Interviewer: What is the starting design, and how does it sit? The sequences are numbered sequentially along each chain.

Target, a bacterial DUF3791 domain-containing protein: MMANPILLQRKYARIIVLLATQLHISLAEALDCFMFSKTYEMMSEGIADLHCLSDDYLVEEILREQQNG

Starting antibody Fv: VH: QVQLVQSGAEVKKPGSSVKVSCKASGGTLSNYLVGWVRQAPGQGLEWVGSVRPTIDFTNYARKFQGRVTITADKSSNIAYMELTSLRFEDTAVYYCARGTEGDPYDLSGSSYLYFGVWGQGTTVTVSS VL: QSALTQPPSASGSPGQSVTISCTGTYNKKERLYGLSWYQQHAGKVPKLMIFEVSKRPSGVPDRFSGSKSGNTASLTVSGLQAEDEADYYCSSYTNINIRTVFGGGTKLTVL

Predicted complex (target, then binder):
Amino acid sequence: MMANPILLQRKYARIIVLLATQLHISLAEALDCFMFSKTYEMMSEGIADLHCLSDDYLVEEILREQQNG
Amino acid sequence: QVQLVQSGAEVKKPGSSVKVSCKASGGTLSNYLVGWVRQAPGQGLEWVGSVRPTIDFTNYARKFQGRVTITADKSSNIAYMELTSLRFEDTAVYYCARGTEGDPYDLSGSSYLYFGVWGQGTTVTVSS
Amino acid sequence: QSALTQPPSASGSPGQSVTISCTGTYNKKERLYGLSWYQQHAGKVPKLMIFEVSKRPSGVPDRFSGSKSGNTASLTVSGLQAEDEADYYCSSYTNINIRTVFGGGTKLTVL
Repeated sequence: MMANPILLQRKYARIIVLLATQLHISLAEALDCFMFSKTYEMMSEGIADLHCLSDDYLVEEILREQQNG
Repeated sequence: QVQLVQSGAEVKKPGSSVKVSCKASGGTLSNYLVGWVRQAPGQGLEWVGSVRPTIDFTNYARKFQGRVTITADKSSNIAYMELTSLRFEDTAVYYCARGTEGDPYDLSGSSYLYFGVWGQGTTVTVSS
Repeated sequence: QSALTQPPSASGSPGQSVTISCTGTYNKKERLYGLSWYQQHAGKVPKLMIFEVSKRPSGVPDRFSGSKSGNTASLTVSGLQAEDEADYYCSSYTNINIRTVFGGGTKLTVL
């Protein structure tokens, strides 16, 4: 399923808010964290239909990157 | 009024392990960053790692990756740091510290990744 | 080396102002966020003096102030007093992996 650009942008916004809440950082810091993640890189390139996965799953993947990287 | 009370001093042999506890009273650890910071004699502050107990999210300094485990028990309000394969250079005072008071769900541009409350420190001496 | 660079020492006479710098090392892959300052007297635990660049916790005298310009943060101690003699550490955290970093510390001497 191809990503709808508007729905994808809204999904990014939800993920950023979840990151800020769970990491106890500002929205600006969470945006930066998200933008530099491998998960975002892959989503933005359309890899493996990652945009179809739940917000919670993708947040967990980003958190895992933060602990492993 | 939050106080962090750490377990007592330890003398350990090289190759062994140490587990230091940090109990909060007058407040909670669960919604805050809990960090471990050490200071070798005559040296500066060195971050070891941190945990966010609510989501069990841990990060470690690269130099300690593979040797350190930081945990927190939300129900008992106790955090732990375990350091394995001890070396002479691990001799230090180990502090636990917690983020300051605040609402961690307030997204108005504040961050809670700084340490406002410190434990008294636990001296770990590694000697043969 | 630490990603935060501080001068190893600073000094001033009573009543003067002293500024301690803290400069972040540029890294294309890792950026530093937050900025806090800790005071540590000899044999004592660290105490948070400044957070979020310029904010003071309750109980910290207003003669301690913080600022930031570019990659360099500054702690200014005005009206210098004997009890200000201590080690001062800046601290930040990385945007990737959320790792805390401390500067190497500055020993402030009151002459």

Designer: The heavy chain covers the target's His24–Ser26 loop and neighbouring helices, while the light chain meets target Glu29, Asp32 and Phe36. Both reach target Gln66. Every structure and outcome here is a prediction, with no measured affinity behind it. Residues mentioned without a chain label belong to the target.

Interviewer: The first trial combines heavy-chain Pro104Tyr, Tyr105Ser and Tyr114Arg with light-chain Tyr93Ile. What happens?

Designer: The proline rests on His24, heavy-chain Tyr105 on Thr21, and light-chain Tyr93 hydrogen-bonds to Glu29. Heavy-chain Tyr114 has no lasting contact. The modelled interaction gets weaker, and no reliable pose emerges. Isoleucine cannot hydrogen-bond to Glu29, which may contribute.

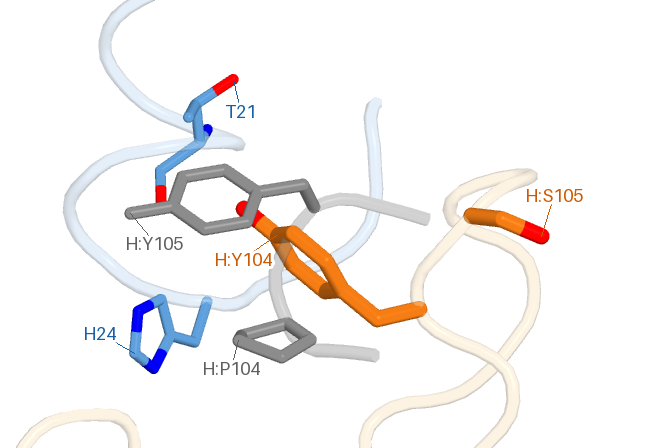
Heavy-chain Pro104Tyr and Tyr105Ser near Thr21 and His24, with old side chains gray, new ones orange and target residues blue. Only one of the repeated predictions is pictured each time, with dashes for its possible hydrogen bonds; the text counts only contacts that most of the models share.

Interviewer: What about heavy-chain Arg52Tyr and Ser111Gly with light-chain Asn95Val?

Designer: The arginine hydrogen-bonds to Leu23's backbone, the serine to Ser26's backbone and Glu29, and the asparagine to Asp32. The set is predicted to be damaging. Its placement is uncertain, but glycine and valine both lack polar side chains for those partners.

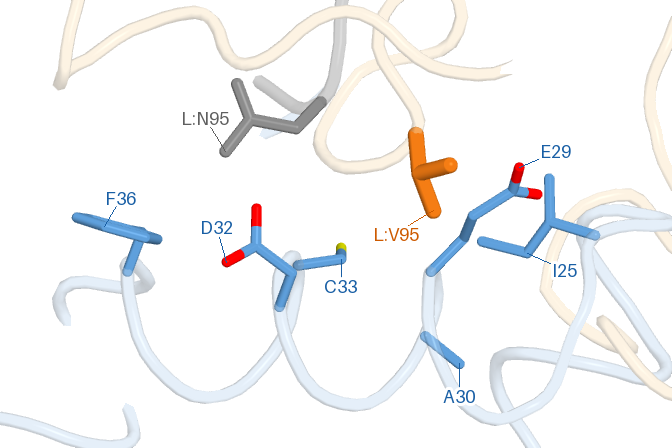
Light-chain Asn95Val near Glu29, Asp32 and Phe36.

Interviewer: And heavy-chain Leu107Gly and Gly109Lys with light-chain Tyr93Ser?

Designer: The leucine lies against Ala20 and Leu27, the glycine grazes Ser26, and the tyrosine holds Glu29. Modelled binding weakens, without a dependable pose. Serine may be too short to reach Glu29.

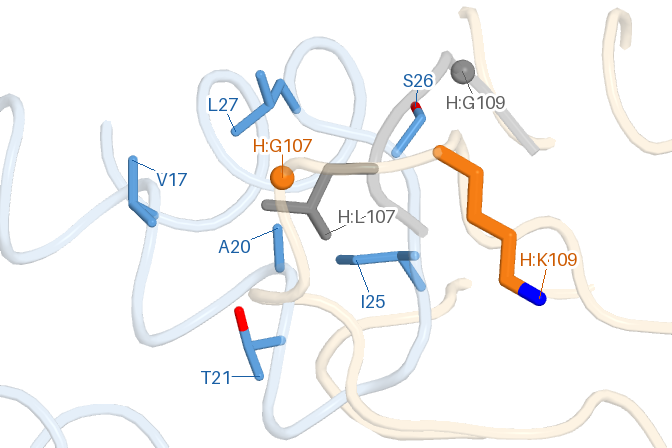
Heavy-chain Leu107Gly and Gly109Lys near Ala20, Ser26 and Leu27.

Interviewer: Next, heavy-chain Phe57Met with light-chain Tyr33Ile and Tyr93Glu?

Designer: The phenylalanine nestles among Leu23, Leu63, Gln66 and Gln67. Light-chain Tyr33 lies over Glu29 and hydrogen-bonds to Asp32, while light-chain Tyr93 bonds to Glu29. These edits are predicted to be damaging. The pose is unresolved, but they remove aromatic surface and would put a negative charge beside Glu29.

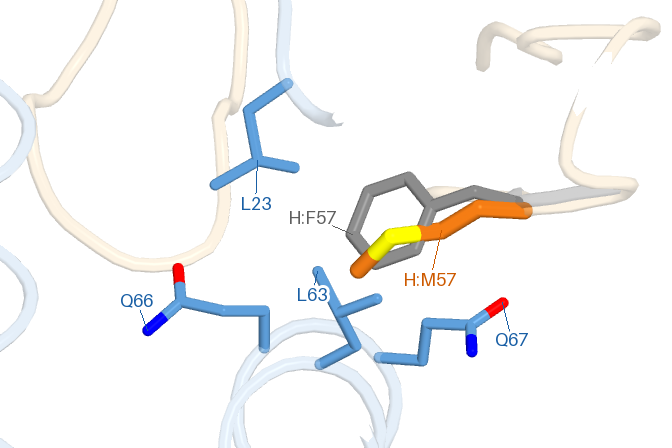
Heavy-chain Phe57Met among Leu23, Leu63, Gln66 and Gln67.

Interviewer: How do heavy-chain Ser111Arg and light-chain Tyr33Leu and Ile98Arg fare?

Designer: The serine bonds to Ser26 and Glu29, the tyrosine covers Glu29 and Asp32, and the isoleucine brushes Gln66. The modelled interaction weakens, with no trustworthy pose. Long arginines may fit poorly here despite the acidic residues nearby.

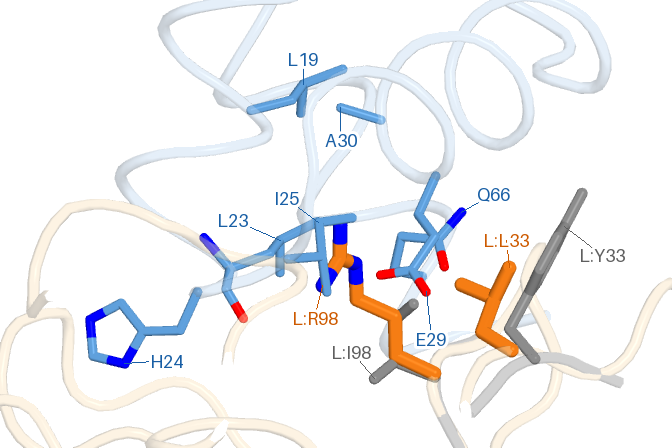
Light-chain Tyr33Leu and Ile98Arg near Leu23, Ile25, Glu29 and Gln66.

Interviewer: What of heavy-chain Leu113Val with light-chain Arg31Phe and Asn97Met?

Designer: The leucine touches Ile25, the arginine forms a salt bridge with Asp32 and leans on Phe36, and the asparagine's backbone bonds to Gln66. The combination is predicted to be tolerated, with no clear gain, so it is not kept. Without a convincing pose, the contacts cannot explain why losing the salt bridge passes unnoticed.

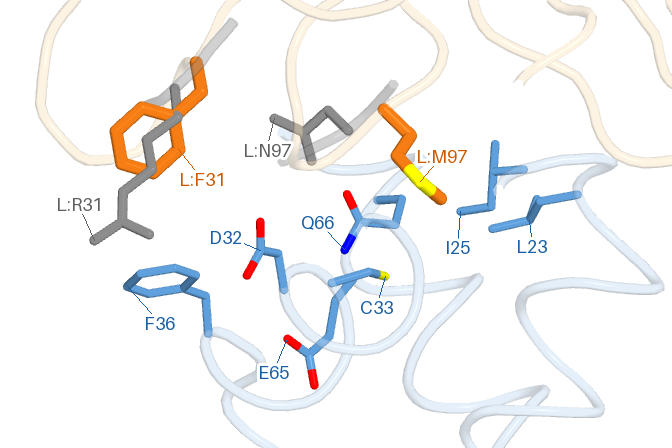
Light-chain Asn97Met and Arg31Phe near Asp32, Phe36 and Gln66.

Interviewer: And heavy-chain Ile55His, Asn59Tyr and Tyr112Thr?

Designer: The isoleucine sits against Gln22, the asparagine skims Gln66 and Gln67, and the tyrosine meets His24 through packing and a backbone hydrogen bond. Predicted binding gets weaker. No firm pose identifies which edit is responsible.

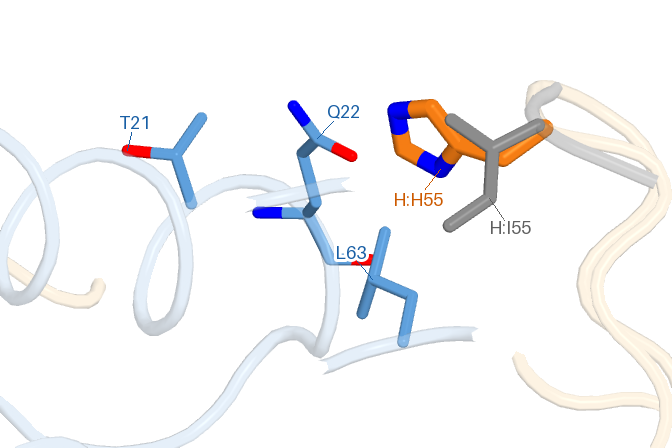
Heavy-chain Ile55His near Thr21, Gln22 and Leu63.

Interviewer: What comes of heavy-chain Leu33Val, Phe57Trp and Tyr112Ser?

Designer: The leucine has no stable contact, the phenylalanine occupies the Leu23–Leu63 patch, and the tyrosine lies on His24. The modelled interaction gets much stronger, making this the current lead. Valine now touches His24, serine bonds to Glu29, and tryptophan keeps the packing while bonding to Leu63's backbone, presumably through its ring NH. The backbones of heavy-chain Thr100 and Gly102 also bond to His24, while heavy-chain Leu107 loses its packing. The gain may therefore be shared.

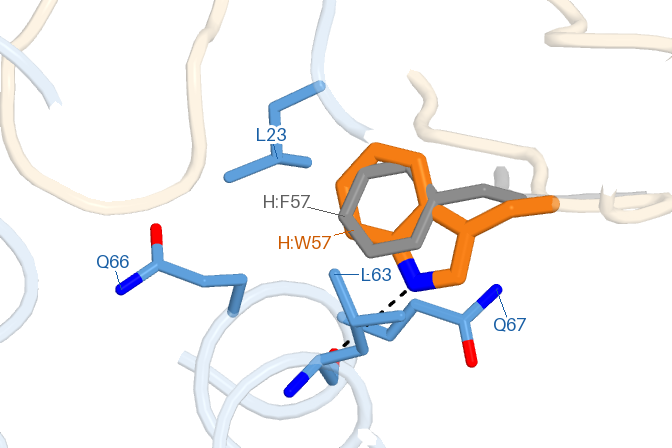
Heavy-chain Phe57Trp among Leu23, Leu63, Gln66 and Gln67.

Interviewer: On that lead, what about heavy-chain Tyr32Asn, Ser112Asn and Leu113Ser?

Designer: The tyrosine and leucine only graze His24, and the serine bonds to Glu29. The edits are predicted to be damaging. Heavy-chain Asn112 makes a backbone bond to His24 instead, the other edited residues lose touch, and heavy-chain Thr100 and Gly102 release His24. The loop probably settles less favourably.

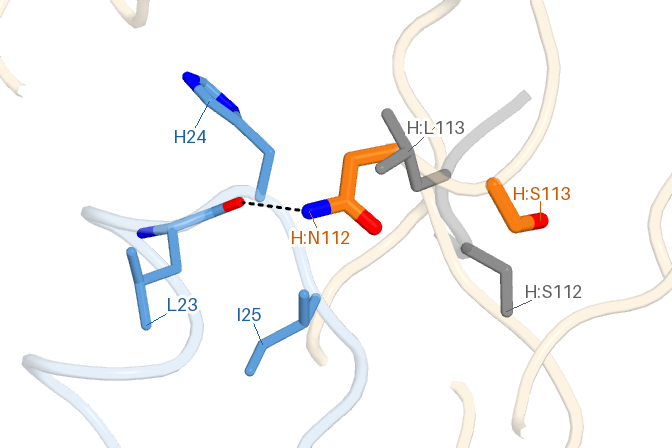
Heavy-chain Ser112Asn and Leu113Ser near Leu23, His24 and Ile25.

Interviewer: And heavy-chain Pro104Ile with light-chain Gly34His and Ile98Trp?

Designer: The proline now rests on Thr21, the glycine just reaches Glu29, and the isoleucine lies against Leu23 and Ile25. Modelled binding gets far weaker. The pose is unclear, though crowding by histidine or tryptophan is plausible.

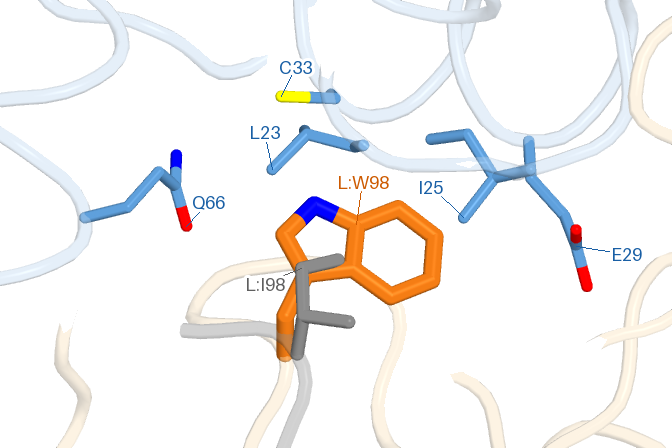
Light-chain Ile98Trp near Leu23, Ile25 and Gln66.

Interviewer: How about heavy-chain Ser111Asn and Leu113Tyr with light-chain Tyr93Arg?

Designer: The serine shares a backbone bond with Ser26, the leucine brushes His24, and the tyrosine touches Ile25 and bonds to Glu29. This set is predicted to be advantageous and becomes the current lead. Arginine forms a salt bridge with Glu29, asparagine rests on Ser26, and the new tyrosine packs and backbone-bonds with His24. Charge pairing and added packing may outweigh the His24 bonds lost by heavy-chain Thr100 and Gly102.

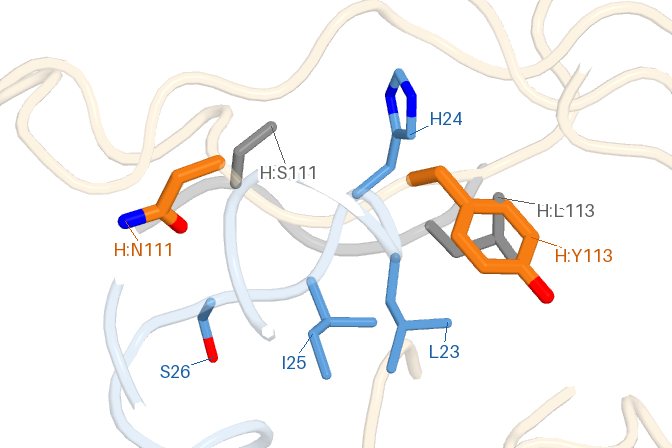
Heavy-chain Ser111Asn and Leu113Tyr near His24, Ile25 and Ser26.

Interviewer: Then heavy-chain Trp57Phe, Pro104Tyr and Asn111Ser with light-chain Arg93Ile?

Designer: The tryptophan bonds to Leu63's backbone, the proline touches Ala20, the asparagine meets Ser26, and the arginine pairs with Glu29. The modelled interaction weakens sharply, leaving no credible pose. Phenylalanine lacks the ring NH and isoleucine the charge, and either loss could matter.

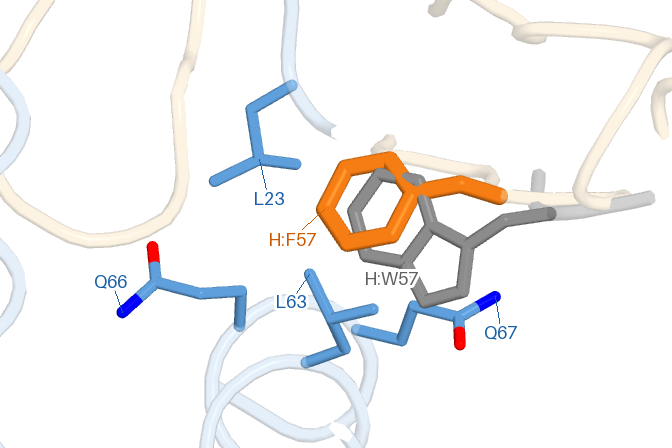
Heavy-chain Trp57Phe among Leu23, Leu63, Gln66 and Gln67.

Interviewer: What follows from heavy-chain Arg52Ile and Thr100Tyr with light-chain Arg99Tyr?

Designer: Heavy-chain Arg52 bonds to Leu23's backbone, light-chain Arg99 to the backbones of Gln67 and Gly69, and the threonine has no persistent contact. The trial is predicted to be severely damaging. Isoleucine keeps the packing on Leu23 and His24 without the bond, and neither tyrosine engages. Light-chain Arg31 also loses its Asp32 salt bridge. New heavy-chain bonds to Leu23 and His24 apparently cannot compensate.

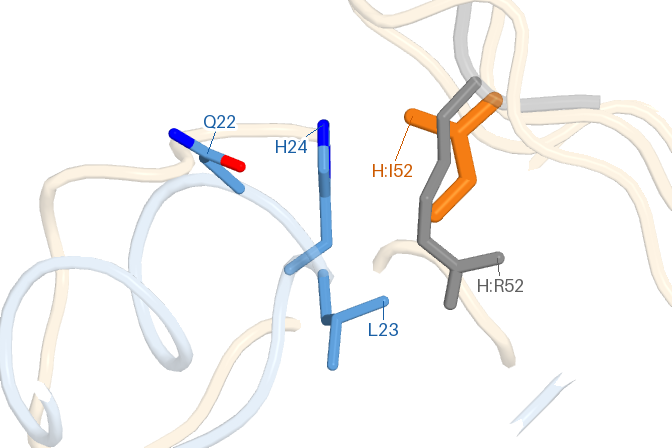
Heavy-chain Arg52Ile near Gln22, Leu23 and His24.

Interviewer: And heavy-chain Pro104Asp with light-chain Tyr33Asp, Ile98Phe and Arg99Met?

Designer: The proline meets Ala20, the tyrosine spans Ala28, Glu29 and Asp32, the isoleucine touches Leu23 and Gln66, and the arginine bonds to Gln67 and Gly69. Predicted binding becomes much weaker. No pose is dependable, but light-chain Asp33 would face like charges, and methionine cannot replace arginine's hydrogen bonds.

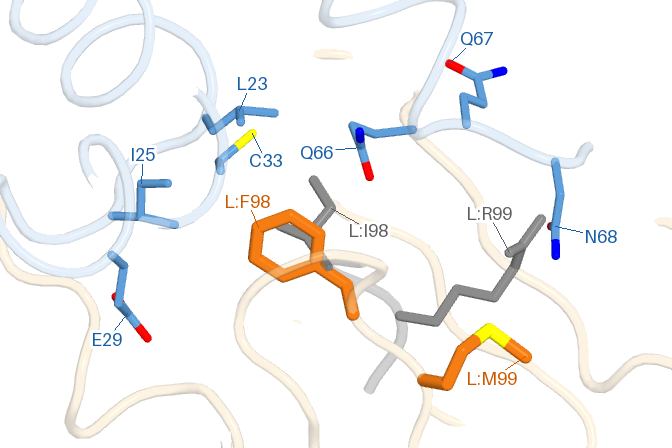
Light-chain Ile98Phe and Arg99Met near Leu23, Gln66 and Gln67.

Interviewer: What about heavy-chain Pro104Thr and Tyr114Gly with light-chain Tyr33Phe and Leu35Phe?

Designer: The proline touches Ala20, and light-chain Tyr33 covers the acidic patch, bonding to Asp32. The other two make no lasting contact. The modelled interaction gets stronger, and this becomes the current lead. Light-chain Phe33 still covers Glu29 and Asp32, suggesting the ring matters more than the hydroxyl. The other new residues stay off the target. Heavy-chain Ser112 gains packing on Ser26 and light-chain Arg31 on Asp32, but heavy-chain Tyr113 loses its backbone bond and light-chain Glu52 approaches the like-charged Glu29. These contacts do not clearly explain the gain.

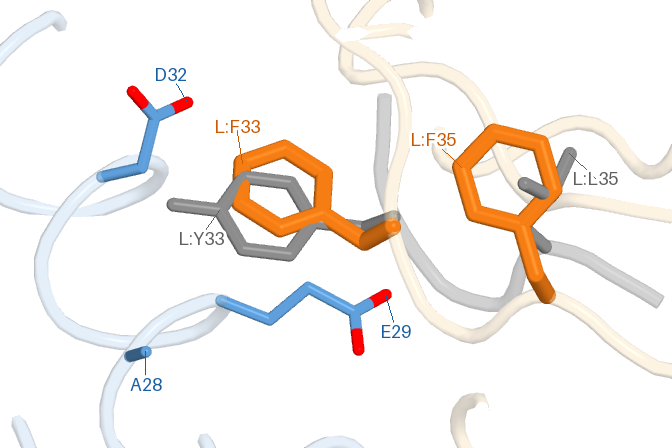
Light-chain Tyr33Phe and Leu35Phe near Ala28, Glu29 and Asp32.

Interviewer: And heavy-chain Asn31Tyr, Arg52Thr and Ser112Met with light-chain Arg93Leu?

Designer: The asparagine skims His24, heavy-chain Arg52 bonds to Leu23, the serine lies against Ile25 and Ser26, and light-chain Arg93 pairs with Glu29. The edits are predicted to be highly damaging. Placement is uncertain, but losing both arginines' polar contacts is a likely contributor.

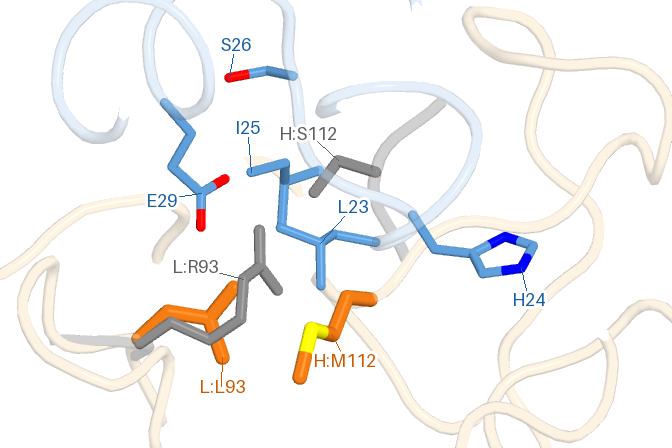
Heavy-chain Ser112Met and light-chain Arg93Leu near Ile25, Ser26 and Glu29.

Interviewer: Which design comes out best overall?

Designer: The current lead, with a confidently modelled interface and far stronger predicted binding than the start. It carries heavy-chain Leu33Val, Phe57Trp, Pro104Thr, Ser111Asn, Tyr112Ser, Leu113Tyr and Tyr114Gly, plus light-chain Tyr33Phe, Leu35Phe and Tyr93Arg.

Final sequence: VH: QVQLVQSGAEVKKPGSSVKVSCKASGGTLSNYVVGWVRQAPGQGLEWVGSVRPTIDWTNYARKFQGRVTITADKSSNIAYMELTSLRFEDTAVYYCARGTEGDTYDLSGSNSYGFGVWGQGTTVTVSS VL: QSALTQPPSASGSPGQSVTISCTGTYNKKERLFGFSWYQQHAGKVPKLMIFEVSKRPSGVPDRFSGSKSGNTASLTVSGLQAEDEADYYCSSRTNINIRTVFGGGTKLTVL

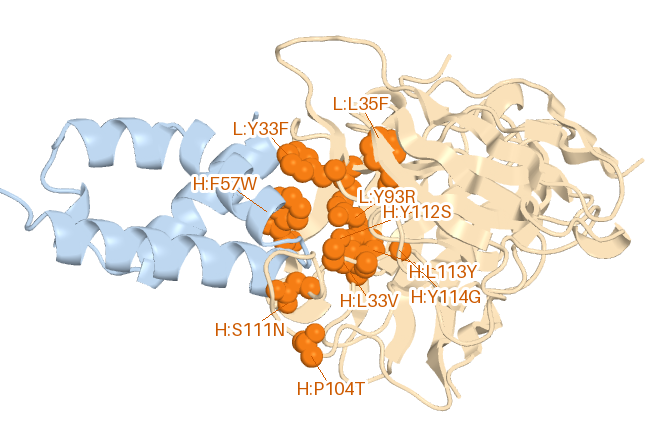
The final complex, with the target pale blue, the binder pale orange and side chains differing from the start as orange spheres.

Interviewer: So what does this target want from a binder?

Designer: The edits come in groups, so each preference is an inference. The predictions favor tryptophan at heavy-chain 57, packing on Leu23, Gln66 and Gln67 and bonding to Leu63's backbone, and arginine at heavy-chain 52 for Leu23's backbone. Around the His24 loop, they favor heavy-chain Val33, a small Ser112 and an aromatic Tyr113.

For the acidic patch, they favor arginine at light-chain 93 against Glu29 and an aromatic ring at light-chain 33. Light-chain Arg31 pairs with Asp32, though one variant tolerates its loss. Light-chain Ile98 suits Leu23 and Ile25.

They argue against acidic residues facing Glu29 and Asp32, bulkier side chains at light-chain 98, and replacing the arginines at heavy-chain 52 or light-chain 93 and 99.